# Reading an antibody interface on a VRR-NUC domain

Our target is a VRR-NUC domain-containing protein, and the sequence we use may represent just one domain of it. The site is largely helical, bordered by strands and loops.

Here is the target: MKKEETSEKVFERELSKFVEESGGMAVKLLSQFIKGLPDRMFLLKSGIVVFVEFKSTGKKPTKIQSYIHAKIQALGFQVLVVDSVETYEEAKKIINHLLTMQKILYGR

And here is our starting antibody Fv: VH: EVQLVESGGGVVQPGRSLRLSCAASGFTFSDYAMHWVRQAPGKGPEWVAVIIRKEGRKHSADSVKGRFTISRDNSFNTLYLQMNSLGPEDTAVYYCARIHLPPNGGLRLRDNNFWGQGTLVTVSS VL: QSVLTQPPSVSGAPGQRVTISCTGSSSDSDGFLFVHWYQQLPGRAPKLLIFDNYLRASGVPDRFSGSKSGTSASLAITGLQTEDEAYYYCQSGLSGTVRVVFGGGTKVTVL

Predicted structure:
């Protein structure tokens, strides 16, 4: 059985749990006025913010999502797309790296 | 405006020593890790060493370990590189650089990386 | 070994698109999480173009863009101009350390 895929709900829950266990805050983004916002805003120690969009395997951000993500990126924020085990593990590594570098560089 | 100004380069014979300095201004020097990066003629940049902000924890590339020592004086906003046992392979332009971002949260400065103009070290007989 | 590989050269005519690849030495992403790109004009220090994979440094035109997937990163230059003729370097770090590693560089030639 080599074809099992982790659903986007599992990725969203597990990554949010990981962030909270790391001392961060996982905020679900809901807006009546701005369509295409990422699913989560992760608030990390030292004021670091990472946005994450969760997708089922094989799905890509919609046109409106891609447009809004690009605007957020142009403002200087990271926007990650988690749509597979590989991108989920990469997101965890990115978050760990950001936290570790704050501790190493700034003692935080 | 951020300025990094290197000095102390020159022509030396193999086996000799040099000390490079980098004067920093326009930012809170003590808050940042500082790097030396060198670039040999016709080659890409090579990372040399880093010194962490407080207490002076340091790391260096294997190619210079034991021969080069990075240090800093936060009172004078100055970064140093002591280079001993120089050989022809150390011939390069040496840059002082601030590579790592400050801890300013989710809004990163777009001009967050600064390099000096470099100082040339030539090791030849 | 976190060695960054770049093609030695790429070329294009004015107005065309060129891309420069940057590849880490490992198939995992541990030493290739954030990639930065520098432009170096002759006789000058490297100048940051792109940081953190795709963020443009201040004053860099939007015809420069970066992307990353796994252990591969790319710098794209659209609307190629004669002043874009330069060496381009990628840079990354090892995850969880302050060490940095550079690519060997790519010469962009404008035909």
């Amino acid at each position: 059985m080599k074809k099992e895929e982790t659903s986007e709900k599992v990725f969203e829950r597990e990554l949010s749990k990981f962030v909270e266990e790391s001392g961060g805050m996982a905020v679900k983004l809901l807006s009546q006025f701005i369509k295409g916002l990422p699913d989560r805003m992760f608030l990390l120690k030292s004021g670091i913010v990472v946005f994450v969009e969760f997708k089922s395997t094989g799905k890509k951000p919609t046109k409106i999502q891609s447009y809004i993500h690009a605007k957020i990126q142009a403002l200087g924020f990271q926007v990650l797309v988690v749509d597979s085990v590989e991108t989920y593990e990469e997101a965890k590594k990115i978050i760990n790296h950001l936290l570790t570098m704050q501790k190493i560089l700034y003692g935080r | 405006e951020v300025q990094l100004v290197e000095s102390g380069g020159g022509v030396v014979q193999p086996g000799r020593s040099l000390r490079l300095s980098c004067a920093a201004s326009g930012f809170t020097f003590s808050d940042y890790a500082m790097h030396w990066v060198r670039q040999a003629p016709g080659k890409g940049p090579e990372w040399v060493a880093v010194i962490i902000r407080k207490e002076g924890r340091k790391h260096s590339a294997d190619s210079v370990k034991g021969r080069f020592t990075i240090s800093r004086d936060n009172s004078f906003n100055t970064l140093y590189l002591q280079m001993n046992s120089l050989g022809p392979e150390d011939t390069a332009v040496y840059y002082c650089a601030r590579i790592h971002l400050p801890p300013n949260g989710g809004l990163r400065l777009r001009d967050n990386n600064f390099w000096g103009q470099g100082t040339l070290v030539t090791v030849s007989s | 070994q976190s060695v960054l590989t770049q093609p030695p050269s790429v070329s294009g005519a004015p107005g065309q698109r060129v891309t420069i690849s940057c590849t880490g030495s490992s198939s995992d992403s541990d030493g290739f999480l954030f990639v930065h790109w520098y432009q170096q004009l002759p006789g000058r220090a490297p100048k940051l173009l792109i940081f953190d994979n795709y963020l443009r440094a201040s004053g860099v035109p939007d015809r420069f863009s970066g992307s990353k997937s796994g252990t591969s990163a790319s710098l794209a230059i659209t609307g190629l101009q004669t002043e874009d003729e330069a060496y381009y370097y990628c840079q990354s770090g090892l995850s969880g350390t302050v060490r940095v590693v550079f690519g060997g560089g790519t010469k962009v030639t404008v035909l």

Numbering runs sequentially along each chain. I mark binder residues with VH or VL, so any unmarked residue belongs to the target. The site takes in a helical stretch from E90 to Y106, with neighboring patches at S46 to V49 and Q73 to V79.

Every structure and change in binding here is predicted, not measured. A script picks the mutations, and each step builds on the running best.

## 1. VL position 96

We begin with G to F at VL position 96, in CDR-L3, where the glycine backbone hydrogen-bonds to H97.

This leaves us with a weaker predicted binder, so we keep the starting design. The phenylalanine rests against T100, and the bond to H97 disappears, as does one from VH R53 to the L105 backbone. Perhaps this loop has trouble accommodating a side chain here.

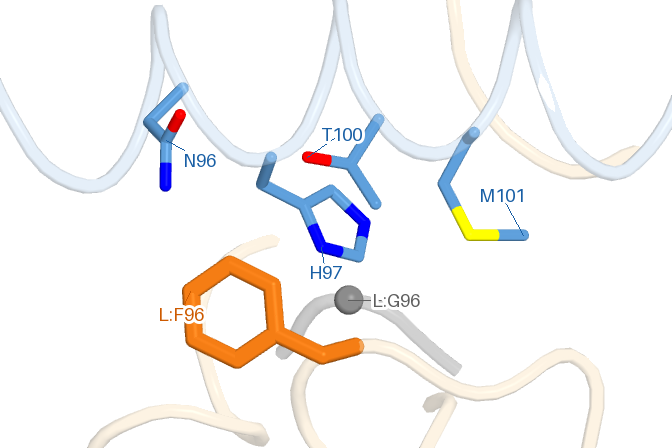
G to F at VL position 96, with the old residue gray, the new one orange, and target N96, H97, T100 and M101 blue. Here and below, any dashes link polar atoms that lie close in one sampled model; the text follows the consensus of the predictions, so the two can differ.

## 2. VH positions 100 and 106, VL positions 29 and 97

In VH we have H to I at position 100 and G to F at position 106; in VL, S to Y at position 29 and T to V at position 97. VH H100 has no steady contact, and VH G106 shares a backbone hydrogen bond with G47. VL S29 grazes K93, and VL T97 grazes M101.

When this set is modeled, the complex is greatly destabilized, and we drop it. VH F106 lies against target R108, the G47 bond is gone, and VL D52 loses its bond to Q78. The other new side chains contribute little contact. I suspect the glycine replacement, but it isn't tested alone.

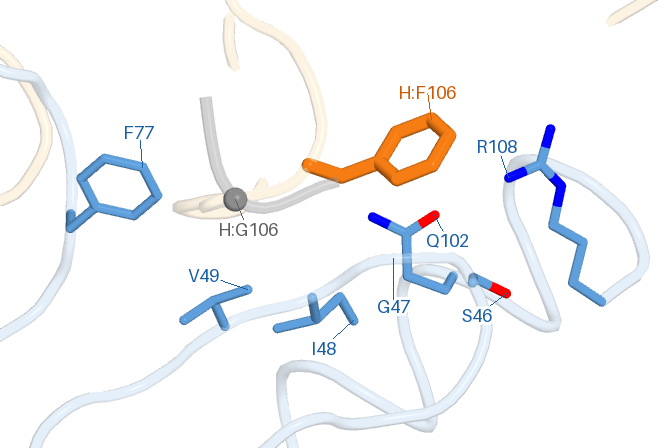
G to F at VH position 106, shown with target G47, I48 and R108.

## 3. VH positions 53 and 57, VL positions 52 and 96

VH takes R to I at position 53 and R to L at position 57; VL takes D to M at position 52 and G to S at position 96. VH R53 lies against L105 and Y106 and bonds to their backbones, while VH R57 brushes I104. The backbones of VL D52 and VL G96 bond to Q78 and H97, respectively.

I'd call this combination a loser for predicted binding, and it stays out. VH I53 keeps the packing, VH L57 has no steady partner, and the VL replacements only skim the target. The hydrogen bonds at the mutated positions are lost, which plausibly explains the cost.

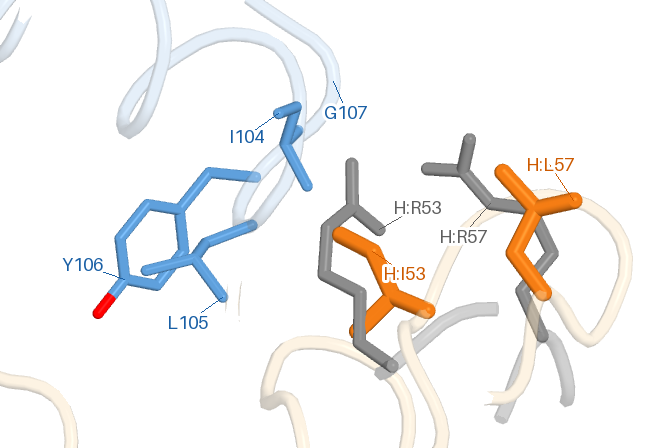
R to I at VH position 53 and R to L at VH position 57, with target I104, L105 and Y106.

## 4. VL positions 55 and 95

Now take L to Q at VL position 55 and S to Y at VL position 95. The leucine sits against Q73 and G76; the serine just reaches H97.

Here's what this pair does: it raises predicted affinity, and both mutations carry forward. VL Q55 stays against Q73, while VL Y95 covers K93 and H97. Around Q78, VL D52 changes how it bonds and VL Y54 loses its bond. The aromatic ring may help by burying more of the helix, though either mutation could be responsible.

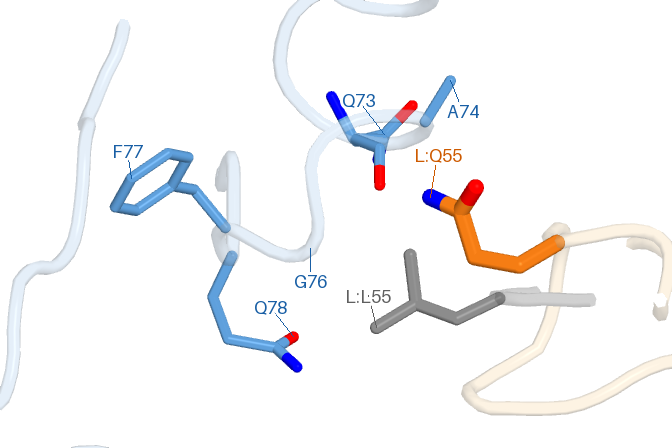
L to Q at VL position 55, with target Q73, G76 and Q78.

## 5. VH position 107

Next is L to G at VH position 107, in CDR-H3, where the leucine lightly touches Y106.

With glycine in place, the binder roughly matches the running best in predicted binding, and leucine stays. The glycine brushes S46 and G47. Apparently the leucine side chain contributes little.

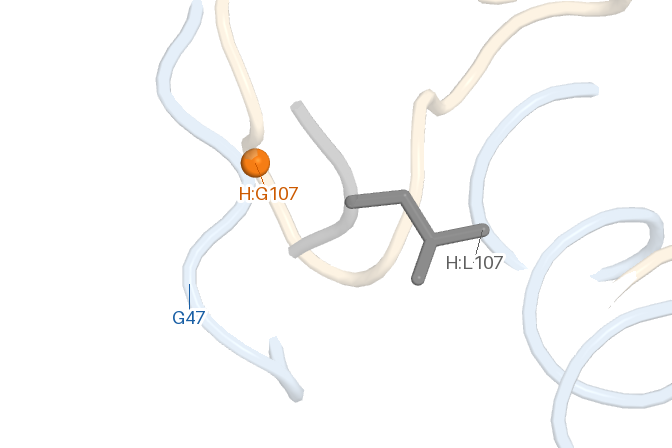
L to G at VH position 107 with target G47, the old binder overlaid on the new pose.

## 6. VL position 52

Consider D to P at VL position 52, in CDR-L2. The aspartate currently hydrogen-bonds to Q78.

This leaves a far weaker binder in the prediction, so we keep aspartate. Proline makes only glancing contact with Q78. Farther away, VH R53 loses its bond to Y106 and VH P103 comes off M101. Proline restricts the backbone and has no polar side chain, so it may both remove a bond and shift the docking.

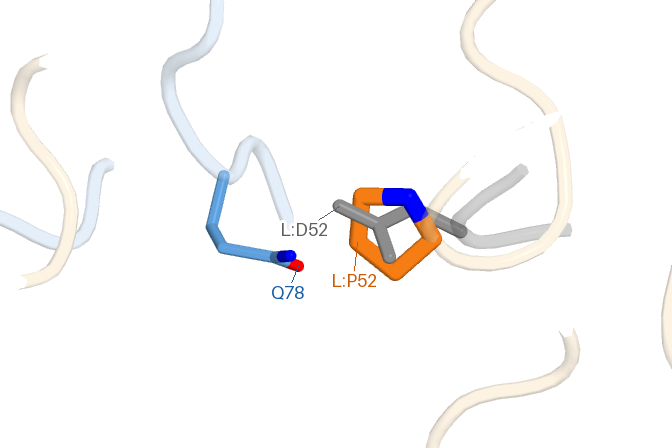
D to P at VL position 52, with target Q78.

## 7. VL position 93

Back in CDR-L3, we try G to N at VL position 93, which has no consistent target contact.

When asparagine is modeled, the complex is stabilized, giving a new running best. VL N93 makes only faint contact with H97 and M101. That doesn't really explain the gain; an effect on loop shape is one possibility.

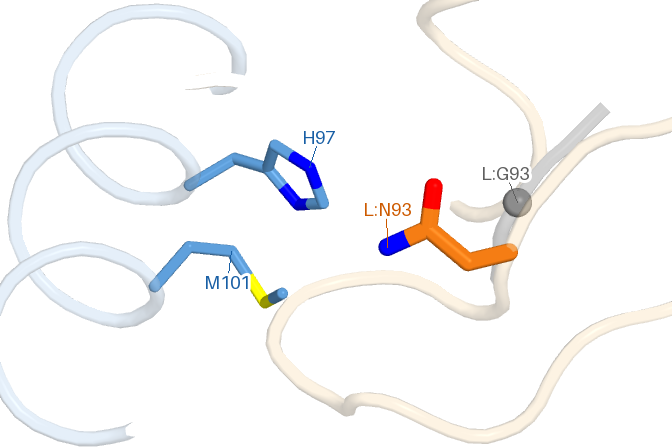
G to N at VL position 93, with target H97 and M101.

## 8. VH position 109

Here we have L to P at VH position 109, a CDR-H3 residue with no lasting hold on the target.

I'd call this neutral for predicted binding, and we keep leucine. The proline just grazes G76, suggesting a peripheral position that tolerates the ring.

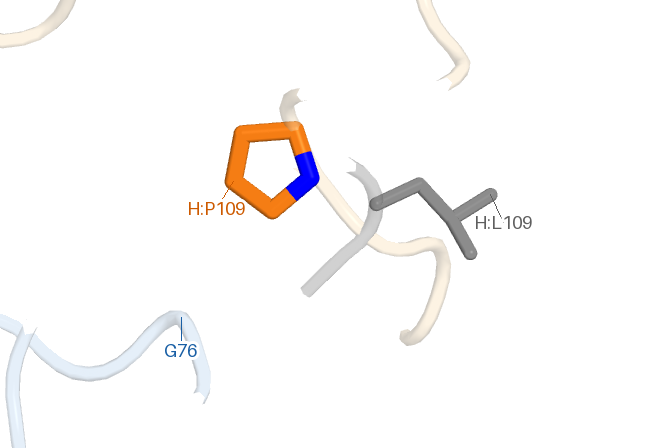
L to P at VH position 109 with target G76, the old binder overlaid on the new pose.

## 9. VH positions 104 and 108, VL positions 33 and 96

VH gets N to R at position 104 and R to K at position 108; VL gets L to V at position 33 and G to S at position 96. The backbones of VH N104 and VL G96 bond to Y106 and H97, respectively. VH R108 has no steady partner, and VL L33 covers K93, I94 and H97.

Here's what these mutations do: they sharply lower predicted affinity, and none is kept. VH R104 retains its bond and leans on Y106, but approaches the like-charged target R108. VH K108 skims L75 and G76, VL V33 keeps the same partners, and VL S96 loses the H97 bond. Charge repulsion and a disturbed CDR-L3 could both contribute.

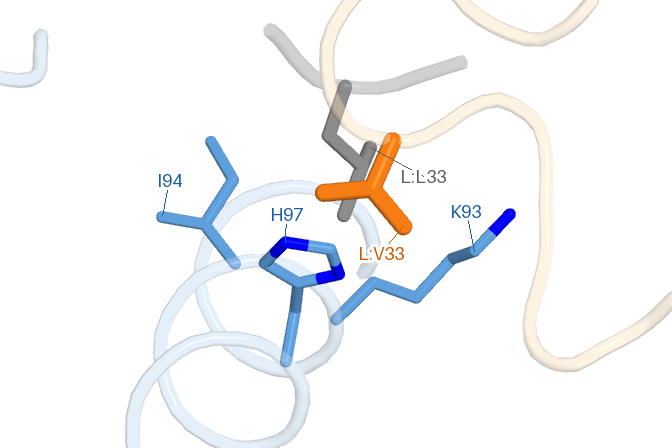
L to V at VL position 33, with target K93, I94 and H97.

## 10. VL position 96

We revisit G to F at VL position 96, now with VL N93 and VL Y95 nearby. The glycine backbone still bonds to H97.

With phenylalanine in place, the binder is predicted to underperform the running best by a wide margin, so glycine stays. Yet VL F96 keeps the bond and packs against N96, H97 and T100. Losing that bond therefore can't explain both phenylalanine results. My inference is that the loop needs glycine's small size or backbone freedom.

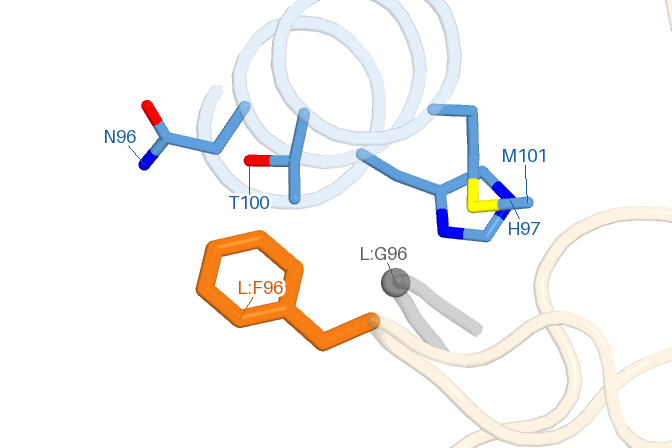
G to F at VL position 96, with target N96, H97 and T100.

## 11. VL positions 52 and 97

We pair D to R at VL position 52 with T to L at VL position 97. At this point the aspartate only brushes Q78, and the threonine brushes M101.

When the pair is modeled, the complex is strongly destabilized, and we discard it. The arginine skims G76 and Q78. The leucine presses against H97 and T100, while VL G96 loses its H97 bond and CDR-H3 loses packing on M101. Either the charge reversal or crowding along the helix might be responsible.

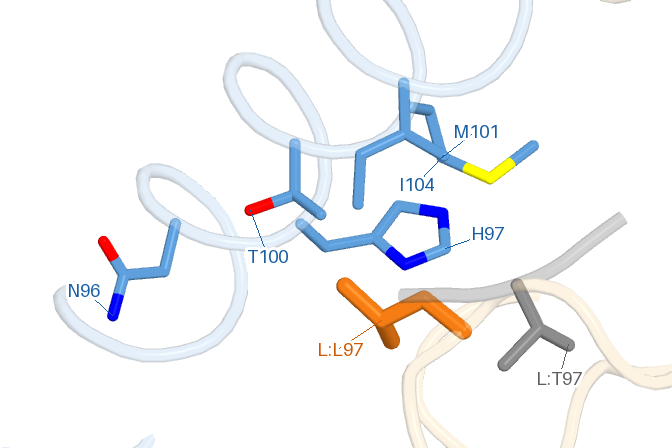
T to L at VL position 97, with target H97, T100 and M101.

## 12. VH position 108, VL position 95

Now come R to S at VH position 108 and Y to T at VL position 95. The arginine has no stable contact; the tyrosine lies across K93 and H97.

These leave an about equally good predicted binder, and the running best stands. The serine has no steady partner either, and threonine retains packing on H97 alone. So the ring's reach to K93 seems dispensable here, which cautions us against crediting it for step 4.

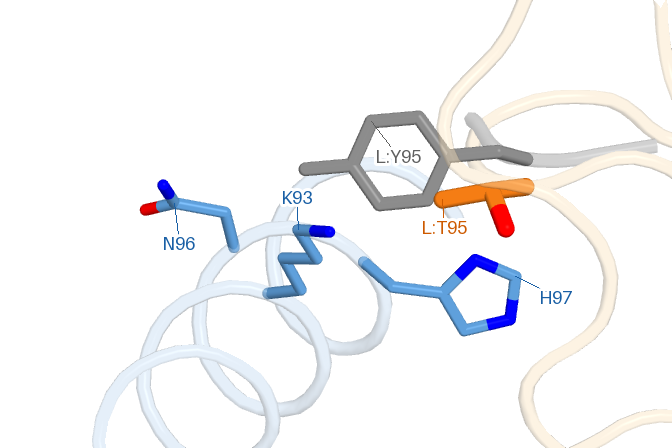
Y to T at VL position 95, with target K93, N96 and H97.

## 13. VH positions 33, 102 and 105, VL position 97

In VH we make A to T at position 33, P to I at position 102 and G to F at position 105, alongside T to S at VL position 97. VH A33 has no steady contact. The others touch lightly: VH P102 on H97, L98 and M101, VH G105 on Q102 and Y106, and VL T97 on M101.

I'd call this set a winner for predicted binding, and all four carry forward. VH T33 meets L105, VH I102 settles against L98, M101 and L105, and VH F105 spans G47, I48, V49 and L98. VL S97 still grazes M101, while VH P103 trades its earlier partners for Q78. Fuller burial of hydrophobic surface is the likely reason, though the credit belongs to the group.

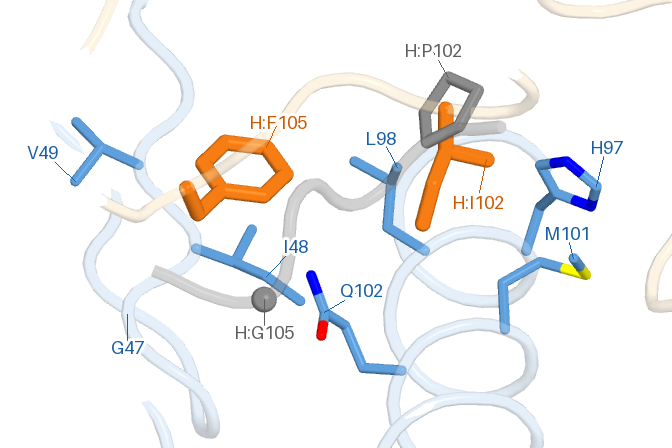
G to F at VH position 105 and P to I at VH position 102, with target G47, I48, V49, L98 and M101 and the old binder overlaid on the new pose.

## 14. VH position 33, VL positions 34, 54 and 95

We combine T to S at VH position 33 with three VL mutations: F to Y at position 34, Y to H at position 54 and Y to W at position 95. VH T33 contacts L105, and VL F34 covers I94, H97 and L98. VL Y54 rests on Q73 and bonds to Q78, while VL Y95 covers K93 and H97.

Here's what this combination does: it lowers predicted affinity, so we set it aside. VL Y34 gains a hydrogen bond to Q78, and VL W95 gains one to the K93 backbone. But VL Y34 leaves I94, VL H54 loses the Q78 bond, VH S33 scarcely reaches L105, and VH F105 comes off G47 and V49. Those losses probably outweigh the new bonds.

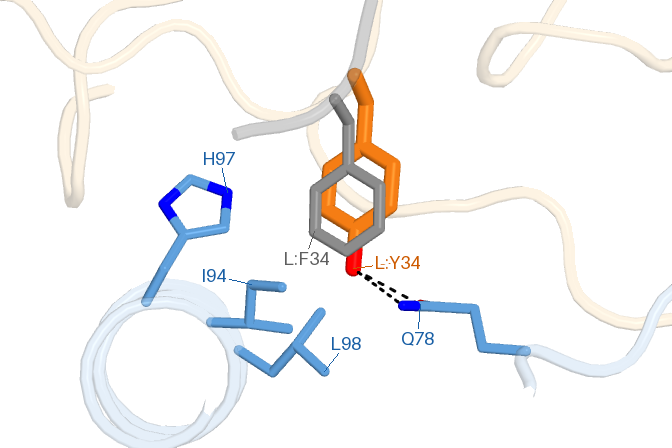
F to Y at VL position 34, with target Q78, I94, H97 and L98.

## What this target wants

The overall best is the step 13 design, predicted to bind far better than the start. It carries VH T33, VH I102 and VH F105, with VL Q55, VL N93, VL Y95 and VL S97.

Here is its sequence: VH: EVQLVESGGGVVQPGRSLRLSCAASGFTFSDYTMHWVRQAPGKGPEWVAVIIRKEGRKHSADSVKGRFTISRDNSFNTLYLQMNSLGPEDTAVYYCARIHLIPNFGLRLRDNNFWGQGTLVTVSS VL: QSVLTQPPSVSGAPGQRVTISCTGSSSDSDGFLFVHWYQQLPGRAPKLLIFDNYQRASGVPDRFSGSKSGTSASLAITGLQTEDEAYYYCQSNLYGSVRVVFGGGTKVTVL

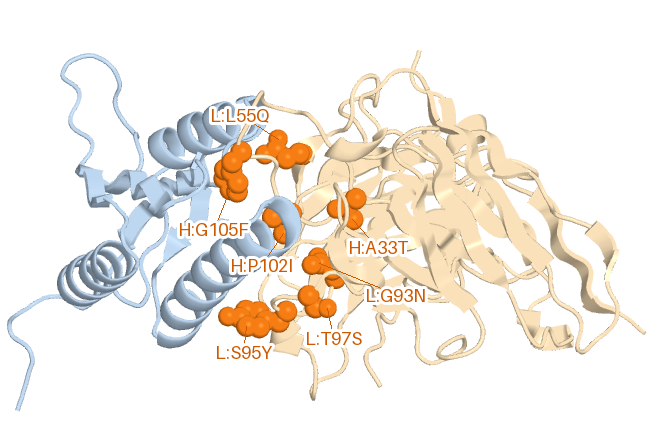
The whole final complex, with the target pale blue, the binder pale orange, and side chains that differ from the start as orange spheres.

The predictions favor hydrophobic coverage of L98, M101, L105 and the strand from G47 to V49. VH L101, VH I102 and VH F105 supply the aliphatic and aromatic side chains, with VH T33 and VH R53 also meeting L105. VL L33 and VL F34 extend that coverage over I94 and H97. Around the edges, the favored design is polar: VL Y54 bonds to Q78, VL Q55 bonds to the Q73 backbone, and VL K68 forms a salt bridge with E90.

In CDR-L3, the predictions prefer asparagine to glycine at VL position 93, appear to accept tyrosine or threonine at VL position 95, and favor keeping VL G96. They argue most directly against phenylalanine at VL position 96 and proline at VL position 52. More tentatively, since the mutations come in groups, they favor retaining VH R53 and VH G106 and keeping positive charge away from target R108.